Interviewer: What surface does this antibody Fv cover on its target, a CARD domain-containing protein from Percomorphaceae fish?

Designer: It covers the target's N-terminus, a helical face mixing charged and hydrophobic side chains, and a nearby loop. Every effect described here is judged from computed structures, with neither shapes nor binding measured.

Interviewer: The target sequence is MSRLLTVRSQFIERVSEPVLNKLLDKLLQQRVINDQEMESVRSQQSRADKARDVMDTVRRKGREARLLLIAALCEEDRCLSTELNLNEDRLGKSL

The starting Fv is VH: EVQLVESGGGLVQPGGSLRLSCAASGFTVSDYYMHWVRQAPGKGLEWVAYISLDFGEIYYADSVKGRFTISADTSKNTAYLQMNSLRAEDTAVYYCAREQFLDFRPALLYWGQGTLVTVSS VL: DIQMTQSPSSLSASVGDRVTITCRASQSIGSFLAWYQQKPGKAPKLLIYSATSLQSGVPSRFSGSRSGTDFTLTISSLQPEDFATYYCQQTLFDRNTFGQGTKVEIK

Computed backbone of the complex, before any changes:
Amino acid sequence: MSRLLTVRSQFIERVSEPVLNKLLDKLLQQRVINDQEMESVRSQQSRADKARDVMDTVRRKGREARLLLIAALCEEDRCLSTELNLNEDRLGKSL
Amino acid sequence: EVQLVESGGGLVQPGGSLRLSCAASGFTVSDYYMHWVRQAPGKGLEWVAYISLDFGEIYYADSVKGRFTISADTSKNTAYLQMNSLRAEDTAVYYCAREQFLDFRPALLYWGQGTLVTVSS
Amino acid sequence: DIQMTQSPSSLSASVGDRVTITCRASQSIGSFLAWYQQKPGKAPKLLIYSATSLQSGVPSRFSGSRSGTDFTLTISSLQPEDFATYYCQQTLFDRNTFGQGTKVEIK
Repeated sequence: MSRLLTVRSQFIERVSEPVLNKLLDKLLQQRVINDQEMESVRSQQSRADKARDVMDTVRRKGREARLLLIAALCEEDRCLSTELNLNEDRLGKSL
Repeated sequence: EVQLVESGGGLVQPGGSLRLSCAASGFTVSDYYMHWVRQAPGKGLEWVAYISLDFGEIYYADSVKGRFTISADTSKNTAYLQMNSLRAEDTAVYYCAREQFLDFRPALLYWGQGTLVTVSS
Repeated sequence: DIQMTQSPSSLSASVGDRVTITCRASQSIGSFLAWYQQKPGKAPKLLIYSATSLQSGVPSRFSGSRSGTDFTLTISSLQPEDFATYYCQQTLFDRNTFGQGTKVEIK
């Protein structure tokens, strides 16, 4: 499965609201999401629901959108991206 | 260990067809983007197509769109390139390659040895 | 369709020289650029991914940099085994376009 699908539940559980806000700002600036999608995320009641909405919206938008989300997460939350193994090739490194 | 082995190249007349195979070992083809990249004699690398079975995503270079079909068969752990309506300019060594999966920054880390396709009258 | 323009198309250099190869994208690709080395009769080998990240097992004399849509591969001290052709590739857009290549010849 894709790395993004593999880490979906951990992203939703663990991403902080301050990091999520920074991700949203970057995704809007890069035109990965539009104002309507941003407003939809902001209307969610919980941090977890906001994270779920962002992840699932980006997944539907294709490869470019997914790459930009992952790059933004690696930039904004190195600790979380490291724990989710987003910065390393597990197969390549162990070979 | 990760290995990719291409086969199916050969000599074919213009308008003909060939199917290339890329047998994979050390990983499951459905888990990765698989690519075909070609190189005409004395020329540079030209990206041809990629497939991801997990995402259901397939893309082609404009030069081959409508004539080539990329596919993969998980039960045989093999990717394929069906080449129809071949032209002289399709003459090239064809490589299959696999993206890096785990670092989320796509690049072609593993390559096969290449298989030569010659399209000539 | 995105164009990747490499320069120079070829160069000659002596062992020990600093060699710089550039690649320009016709539109923004962020840091989604890879560099490859290819020796005659061999498949390409990945050197740099994400514009600046050195692939495991690649000598530290290789480095990558980015300024906007301009990307640079640098070999800090050219070695005899570095005779090869080098390619950049954008990896963001679906049609993962390569540059036309730069042939490095050692005097």

Numbering runs sequentially along each chain. Binder residues carry VH or VL, and all others are the target's. What happens with VH tyrosine 32 to arginine plus VL phenylalanine 32 to proline?

Designer: The tyrosine has no steady contact, while the phenylalanine rests on Leu67 and Ala71. Predicted binding is much weaker, with no reliable pose. Proline may distort CDR-L1, but either edit could be responsible.

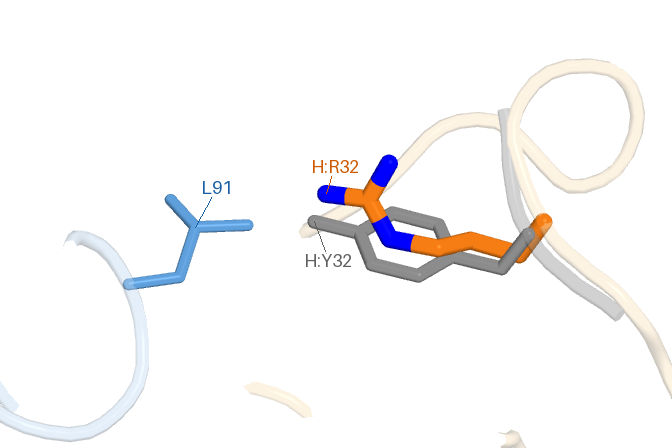
VH tyrosine 32 to arginine, overlaid on the earlier pose with Leu91, shows the old side chain in gray, the new in orange and the target in blue. Only one of the repeated predictions is pictured each time, with dashes for its possible hydrogen bonds; the text counts only contacts that most of the models share.

Interviewer: And VH tyrosine 110 to methionine?

Designer: This CDR-H3 tyrosine makes no lasting contact. The candidate is predicted to bind about as tightly as the incumbent, our best design so far. The pose shifts, but methionine also stays off the target.

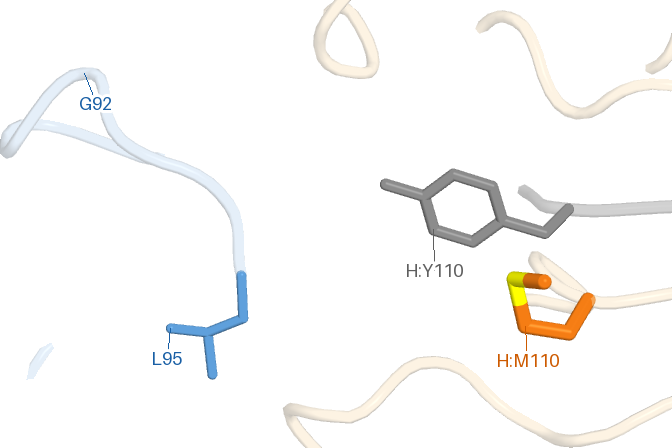
VH tyrosine 110 to methionine, with Gly92 and Leu95.

Interviewer: What about VH tyrosine 33 to lysine with VH aspartate 54 to serine?

Designer: The tyrosine lies against Arg63 and hydrogen-bonds to Arg66, and the aspartate bonds to Met1's backbone. The pair is predicted to bind far more weakly. No dependable pose emerges, though lysine would plausibly be repelled by those arginines.

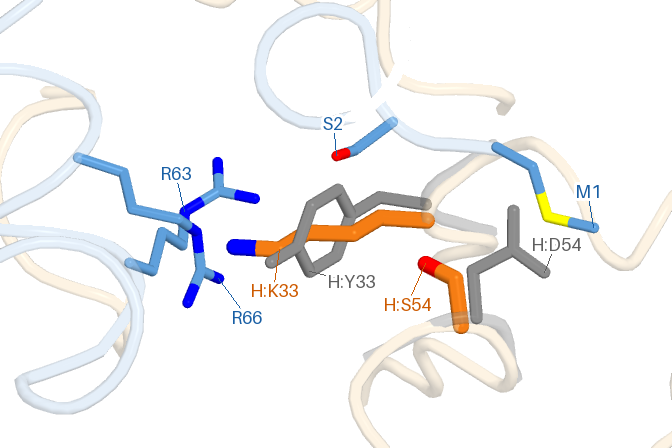
VH tyrosine 33 to lysine and aspartate 54 to serine, overlaid on the earlier pose with Met1, Arg63 and Arg66.

Interviewer: Suppose we take VH aspartate 54 to glutamate and VH phenylalanine 101 to glycine?

Designer: The aspartate holds Met1, and residue 101 meets Arg3 through packing and a backbone hydrogen bond. Predicted binding hardly changes. Glutamate only grazes Met1 and glycine has no steady partner, so those contacts seem dispensable.

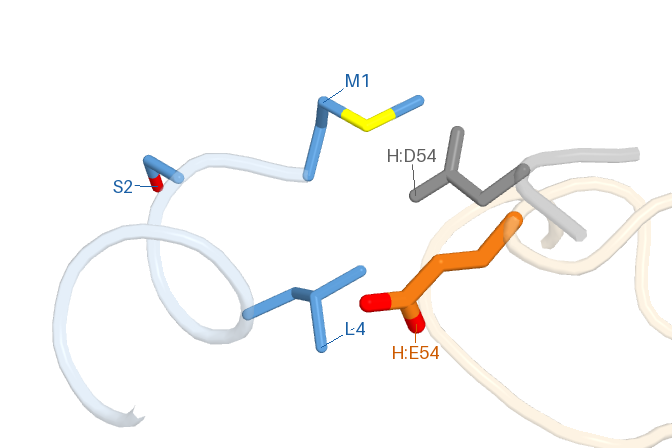
VH aspartate 54 to glutamate, with Met1, Ser2 and Leu4.

Interviewer: How about VH phenylalanine 101 to aspartate with VL phenylalanine 32 to isoleucine?

Designer: The rings touch Arg3 and the Leu67–Ala71 patch, respectively. The prediction is essentially level with the incumbent. In a shifted pose, aspartate forms a salt bridge with Arg3 and isoleucine keeps only Leu67, so gains and losses may cancel.

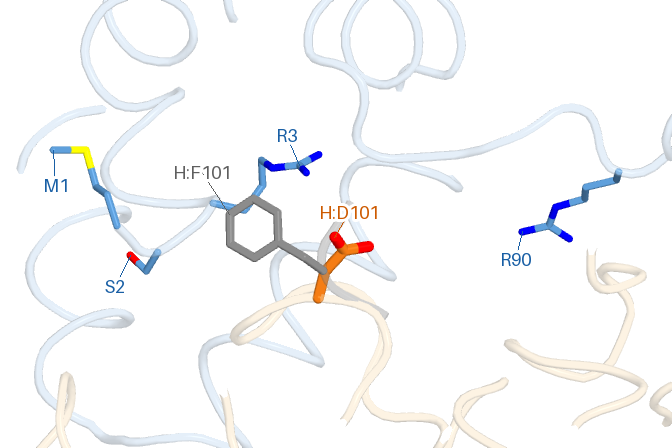
VH phenylalanine 101 to aspartate, with Ser2, Arg3 and Arg90.

Interviewer: And VH proline 106 to methionine with VL threonine 91 to serine?

Designer: Proline sits on Leu67, and threonine brushes Arg63 and Leu67. This candidate is predicted to bind more weakly. Its pose is uncertain, but losing proline's rigidity could unsettle CDR-H3.

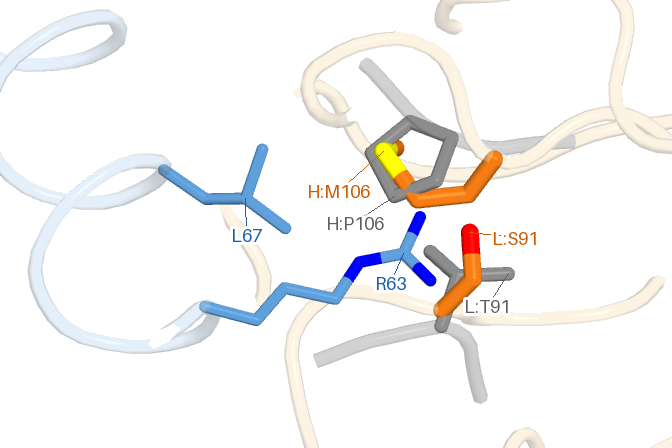
VH proline 106 to methionine and VL threonine 91 to serine, with Arg63 and Leu67.

Interviewer: What does VH leucine 102 to glutamate do?

Designer: Leucine only skims Arg3, Asn85, Glu88 and Asp89. The edit is predicted to bind more tightly, and this candidate becomes the incumbent. The pose shifts and glutamate forms a salt bridge with Arg3. A charged partner probably suits this polar spot better than a loosely placed hydrocarbon.

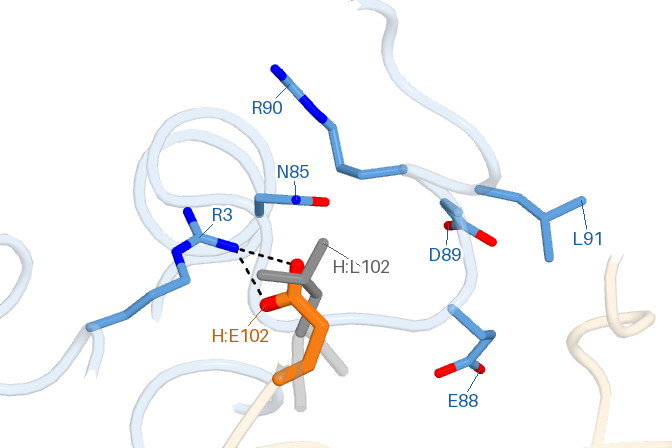
VH leucine 102 to glutamate, with Arg3, Asn85, Glu88 and Asp89.

Interviewer: And VL leucine 92 to serine?

Designer: This CDR-L3 leucine nestles against Leu67 and Leu68. Binding is predicted to be much weaker. The Fv adopts a different pose, with serine hydrogen-bonded to Glu64. Those bonds apparently cannot replace hydrophobic packing against the two leucines.

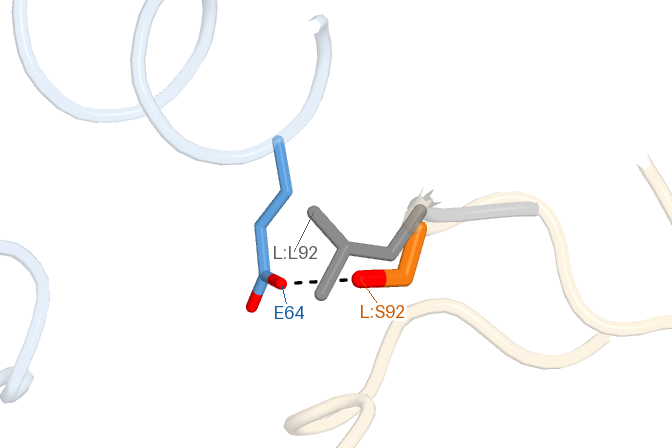
VL leucine 92 to serine, with Glu64 and the old binder overlaid on the new pose.

Interviewer: What of VH proline 106 to tryptophan with VL leucine 92 to asparagine?

Designer: Proline now touches Arg63 and Leu67, while leucine covers Leu67 and Leu68. The prediction is far weaker binding, without a trustworthy pose. A polar VL residue 92 may again be costly, and tryptophan could crowd the interface.

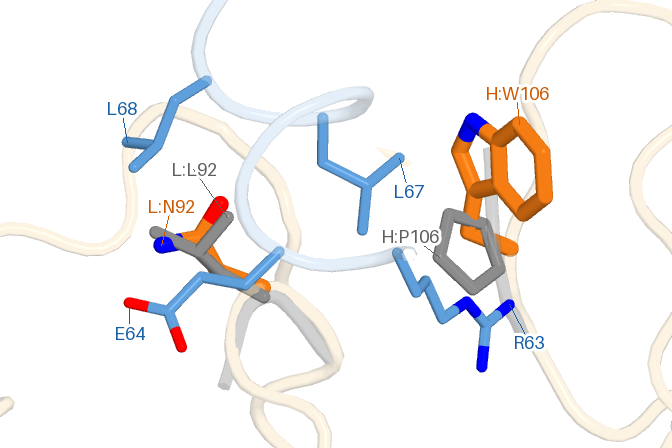
VL leucine 92 to asparagine and VH proline 106 to tryptophan, overlaid on the earlier pose with Arg63, Leu67 and Leu68.

Interviewer: How does VH phenylalanine 55 to glutamine fare?

Designer: The ring lies across Ser2, Leu4 and Arg66. Predicted binding stays about the same. Glutamine makes only glancing contact with Met1 and Arg66, suggesting that the ring contributes little.

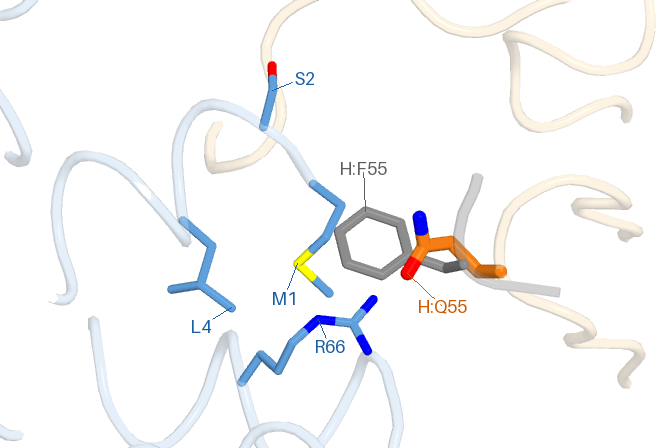
VH phenylalanine 55 to glutamine, with Met1, Ser2, Leu4 and Arg66.

Interviewer: And VH tyrosine 33 to glutamine with VL serine 50 to lysine?

Designer: Tyrosine engages Arg63 and Arg66, while serine has no steady partner. Together the edits are predicted to bind more weakly. The pose shifts, with glutamine just reaching Arg63 and lysine grazing Cys74. Losing the ring and its hydrogen bond is a plausible cause.

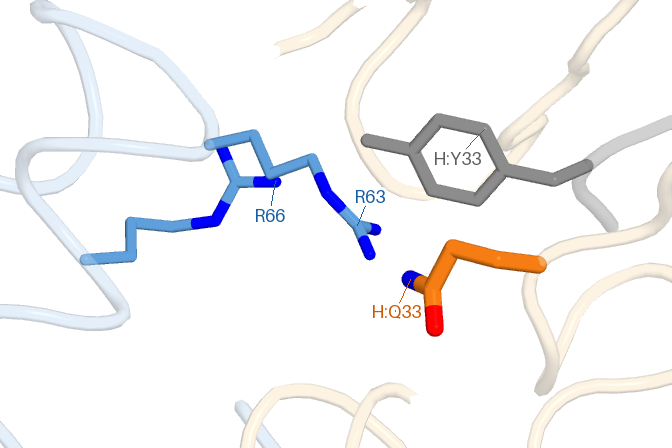
VH tyrosine 33 to glutamine, with Arg63 and Arg66.

Interviewer: What about VH glutamate 57 to histidine with VL phenylalanine 32 to isoleucine?

Designer: Glutamate pairs with Arg66 and bonds to Arg63's backbone, and phenylalanine covers Leu67 and Ala71. Much weaker binding is predicted, with no convincing pose. An earlier candidate tolerates this isoleucine, so suspicion falls on removing the acid.

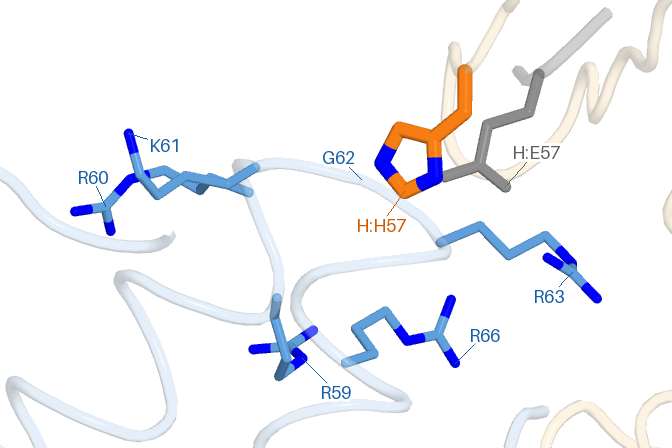
VH glutamate 57 to histidine, overlaid on the earlier pose with Arg63 and Arg66.

Interviewer: And VH glutamate 102 to histidine with VH phenylalanine 104 to isoleucine?

Designer: Glutamate bridges to Arg3, and phenylalanine contacts Leu4, Val7, Ile70 and Leu86. The candidate is predicted to bind about equally well. Histidine loses the bridge, but isoleucine keeps Ile70 and Leu86 and adds Arg3 and Leu91. VH Asp103 also gains salt bridges with Arg63 and Arg66, which may compensate.

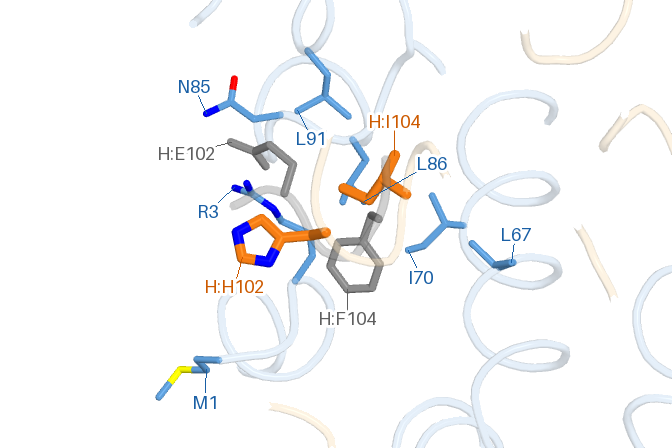
VH phenylalanine 104 to isoleucine and glutamate 102 to histidine, with Arg3, Ile70, Leu86 and Leu91.

Interviewer: What comes of VH aspartate 103 to glutamate with VL glycine 30 to tyrosine?

Designer: Aspartate hydrogen-bonds to Ser2, and glycine has no stable contact. This pair is predicted to bind more tightly and is carried forward. The longer acid keeps Ser2 and reaches Arg3's backbone and Arg66, while tyrosine spreads over Leu68, Ala71 and Glu75. Either gain could matter, and together they seem to outweigh losing VH Glu102's salt bridge.

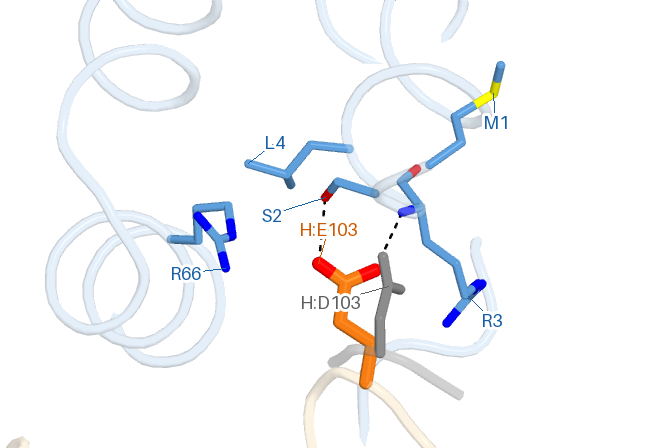
VH aspartate 103 to glutamate, with Ser2, Arg3 and Arg66.

Interviewer: And VH arginine 105 to leucine with VL phenylalanine 32 to glutamine?

Designer: Arginine bonds to Asn87's backbone and leans on Glu88, and phenylalanine still covers Leu67 and Ala71. Tighter binding is predicted, making this the incumbent. Neither new residue holds the target, so their own contacts do not explain it. The benefit may be indirect: VH Glu102 regains Arg3, VH Glu103 adds a backbone hydrogen bond to Arg63, and VH Phe104 reaches Asn85.

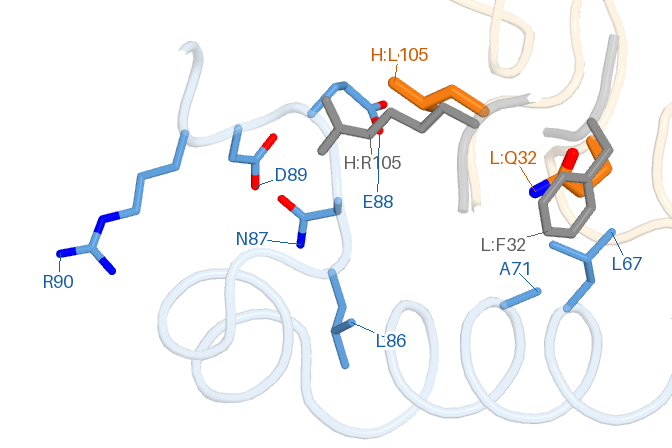
VH arginine 105 to leucine and VL phenylalanine 32 to glutamine, with Leu67, Ala71, Asn87 and Glu88.

Interviewer: How about VH tyrosine 33 to asparagine with VL serine 50 to histidine?

Designer: Tyrosine still holds Arg63 and Arg66, and serine skims Glu88. The candidate is predicted to bind more weakly. Histidine meets Asn87, but asparagine scarcely reaches Arg63 and misses Arg66. That again suggests the tyrosine matters, although it never changes alone.

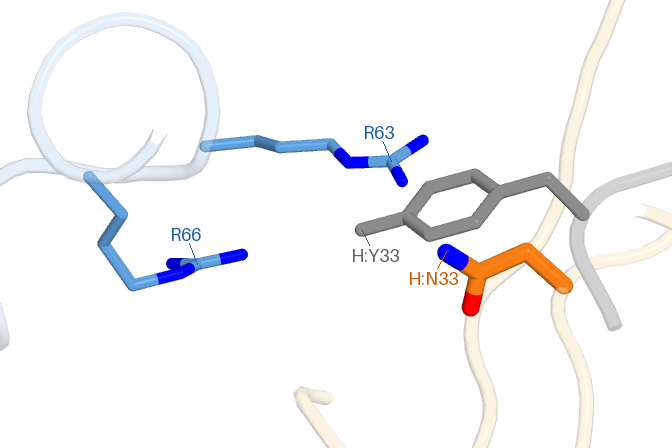
VH tyrosine 33 to asparagine, with Arg63 and Arg66.

Interviewer: And VH proline 106 to arginine with VL phenylalanine 93 to leucine?

Designer: Proline rests on Arg63 and Leu67, and phenylalanine on Glu64. Predicted binding weakens. Both replacements keep those contacts, but arginine puts positive charge beside Arg63, and VH Phe104 loses Asn85 and Asn87. Repulsion may add to the cost of losing proline's shape.

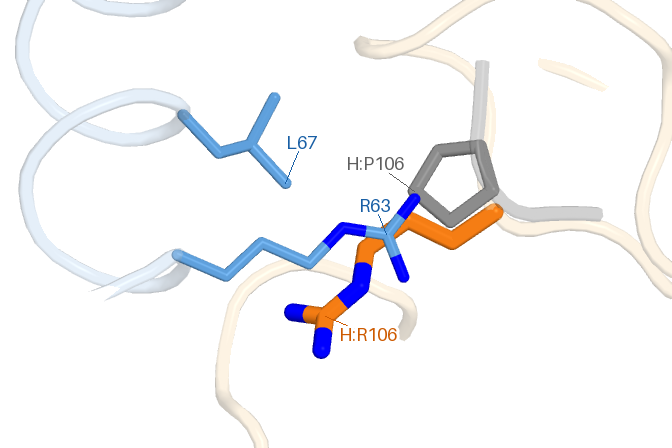
VH proline 106 to arginine, with Arg63 and Leu67.

Interviewer: What about VH glutamate 57 to asparagine with VH proline 106 to glutamate?

Designer: Glutamate bridges to Arg66, and proline contacts Arg63 and Leu67. This candidate is predicted to bind far more weakly. Asparagine only brushes Arg63 and Arg66, the new glutamate grazes Arg3, and VH Glu102 loses its bridge. Acid at VH 106 apparently cannot make up for the lost pairing and packing.

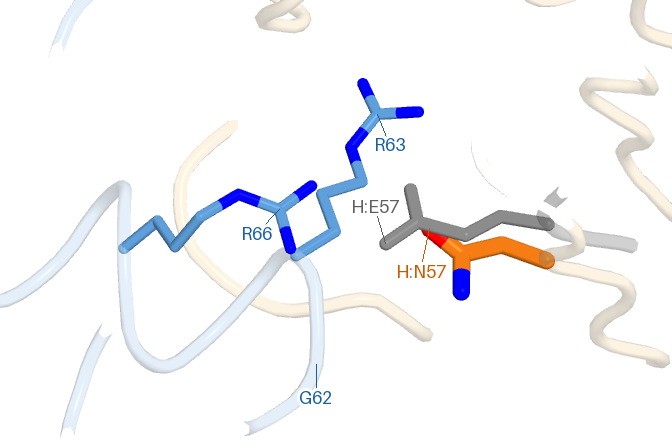
VH glutamate 57 to asparagine, with Gly62, Arg63 and Arg66.

Interviewer: Which design comes out best overall?

Designer: It combines VH leucine 102 to glutamate, aspartate 103 to glutamate and arginine 105 to leucine with VL glycine 30 to tyrosine and phenylalanine 32 to glutamine. It is predicted to bind much more tightly than the start, with a confidently modelled interface.

Its sequence is VH: EVQLVESGGGLVQPGGSLRLSCAASGFTVSDYYMHWVRQAPGKGLEWVAYISLDFGEIYYADSVKGRFTISADTSKNTAYLQMNSLRAEDTAVYYCAREQFEEFLPALLYWGQGTLVTVSS VL: DIQMTQSPSSLSASVGDRVTITCRASQSIYSQLAWYQQKPGKAPKLLIYSATSLQSGVPSRFSGSRSGTDFTLTISSLQPEDFATYYCQQTLFDRNTFGQGTKVEIK

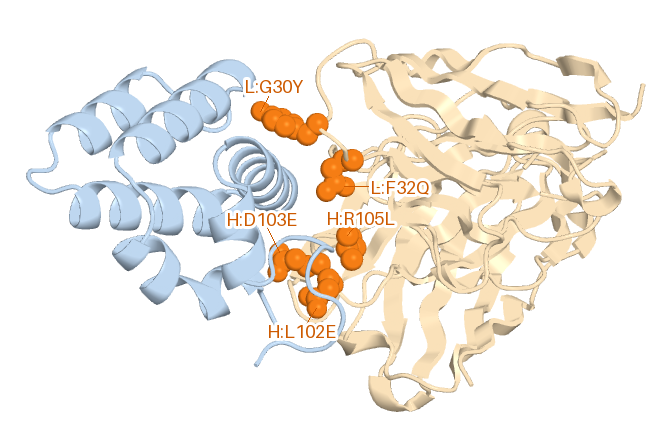
The final complex, with the target pale blue, the binder pale orange and changed side chains as orange spheres.

Interviewer: So what does this target want from a binder?

Designer: The predictions favor acids facing its arginines: VH Glu57 and Glu103 at Arg66, VH Glu99 at Arg63, and VH Glu102 at Arg3, though that bridge can be traded for others. VH Tyr33 supplies a ring against Arg63 and a hydrogen bond to Arg66.

They also favor hydrophobic cover, with VL Leu92 on Leu67 and Leu68, compact VH Pro106 on Leu67, and phenylalanine or isoleucine at VH 104 on Ile70 and Leu86. VL Tyr30 extends that cover toward Ala71 and Glu75, which pairs with framework VL Arg66. The rings at VH 55 and 101 look optional.

The predictions argue against a small polar residue at VL 92, positive charge near Arg63, and replacing VH Tyr33, Glu57 or Pro106. Only the first is tested by a single edit, so the other warnings are less certain.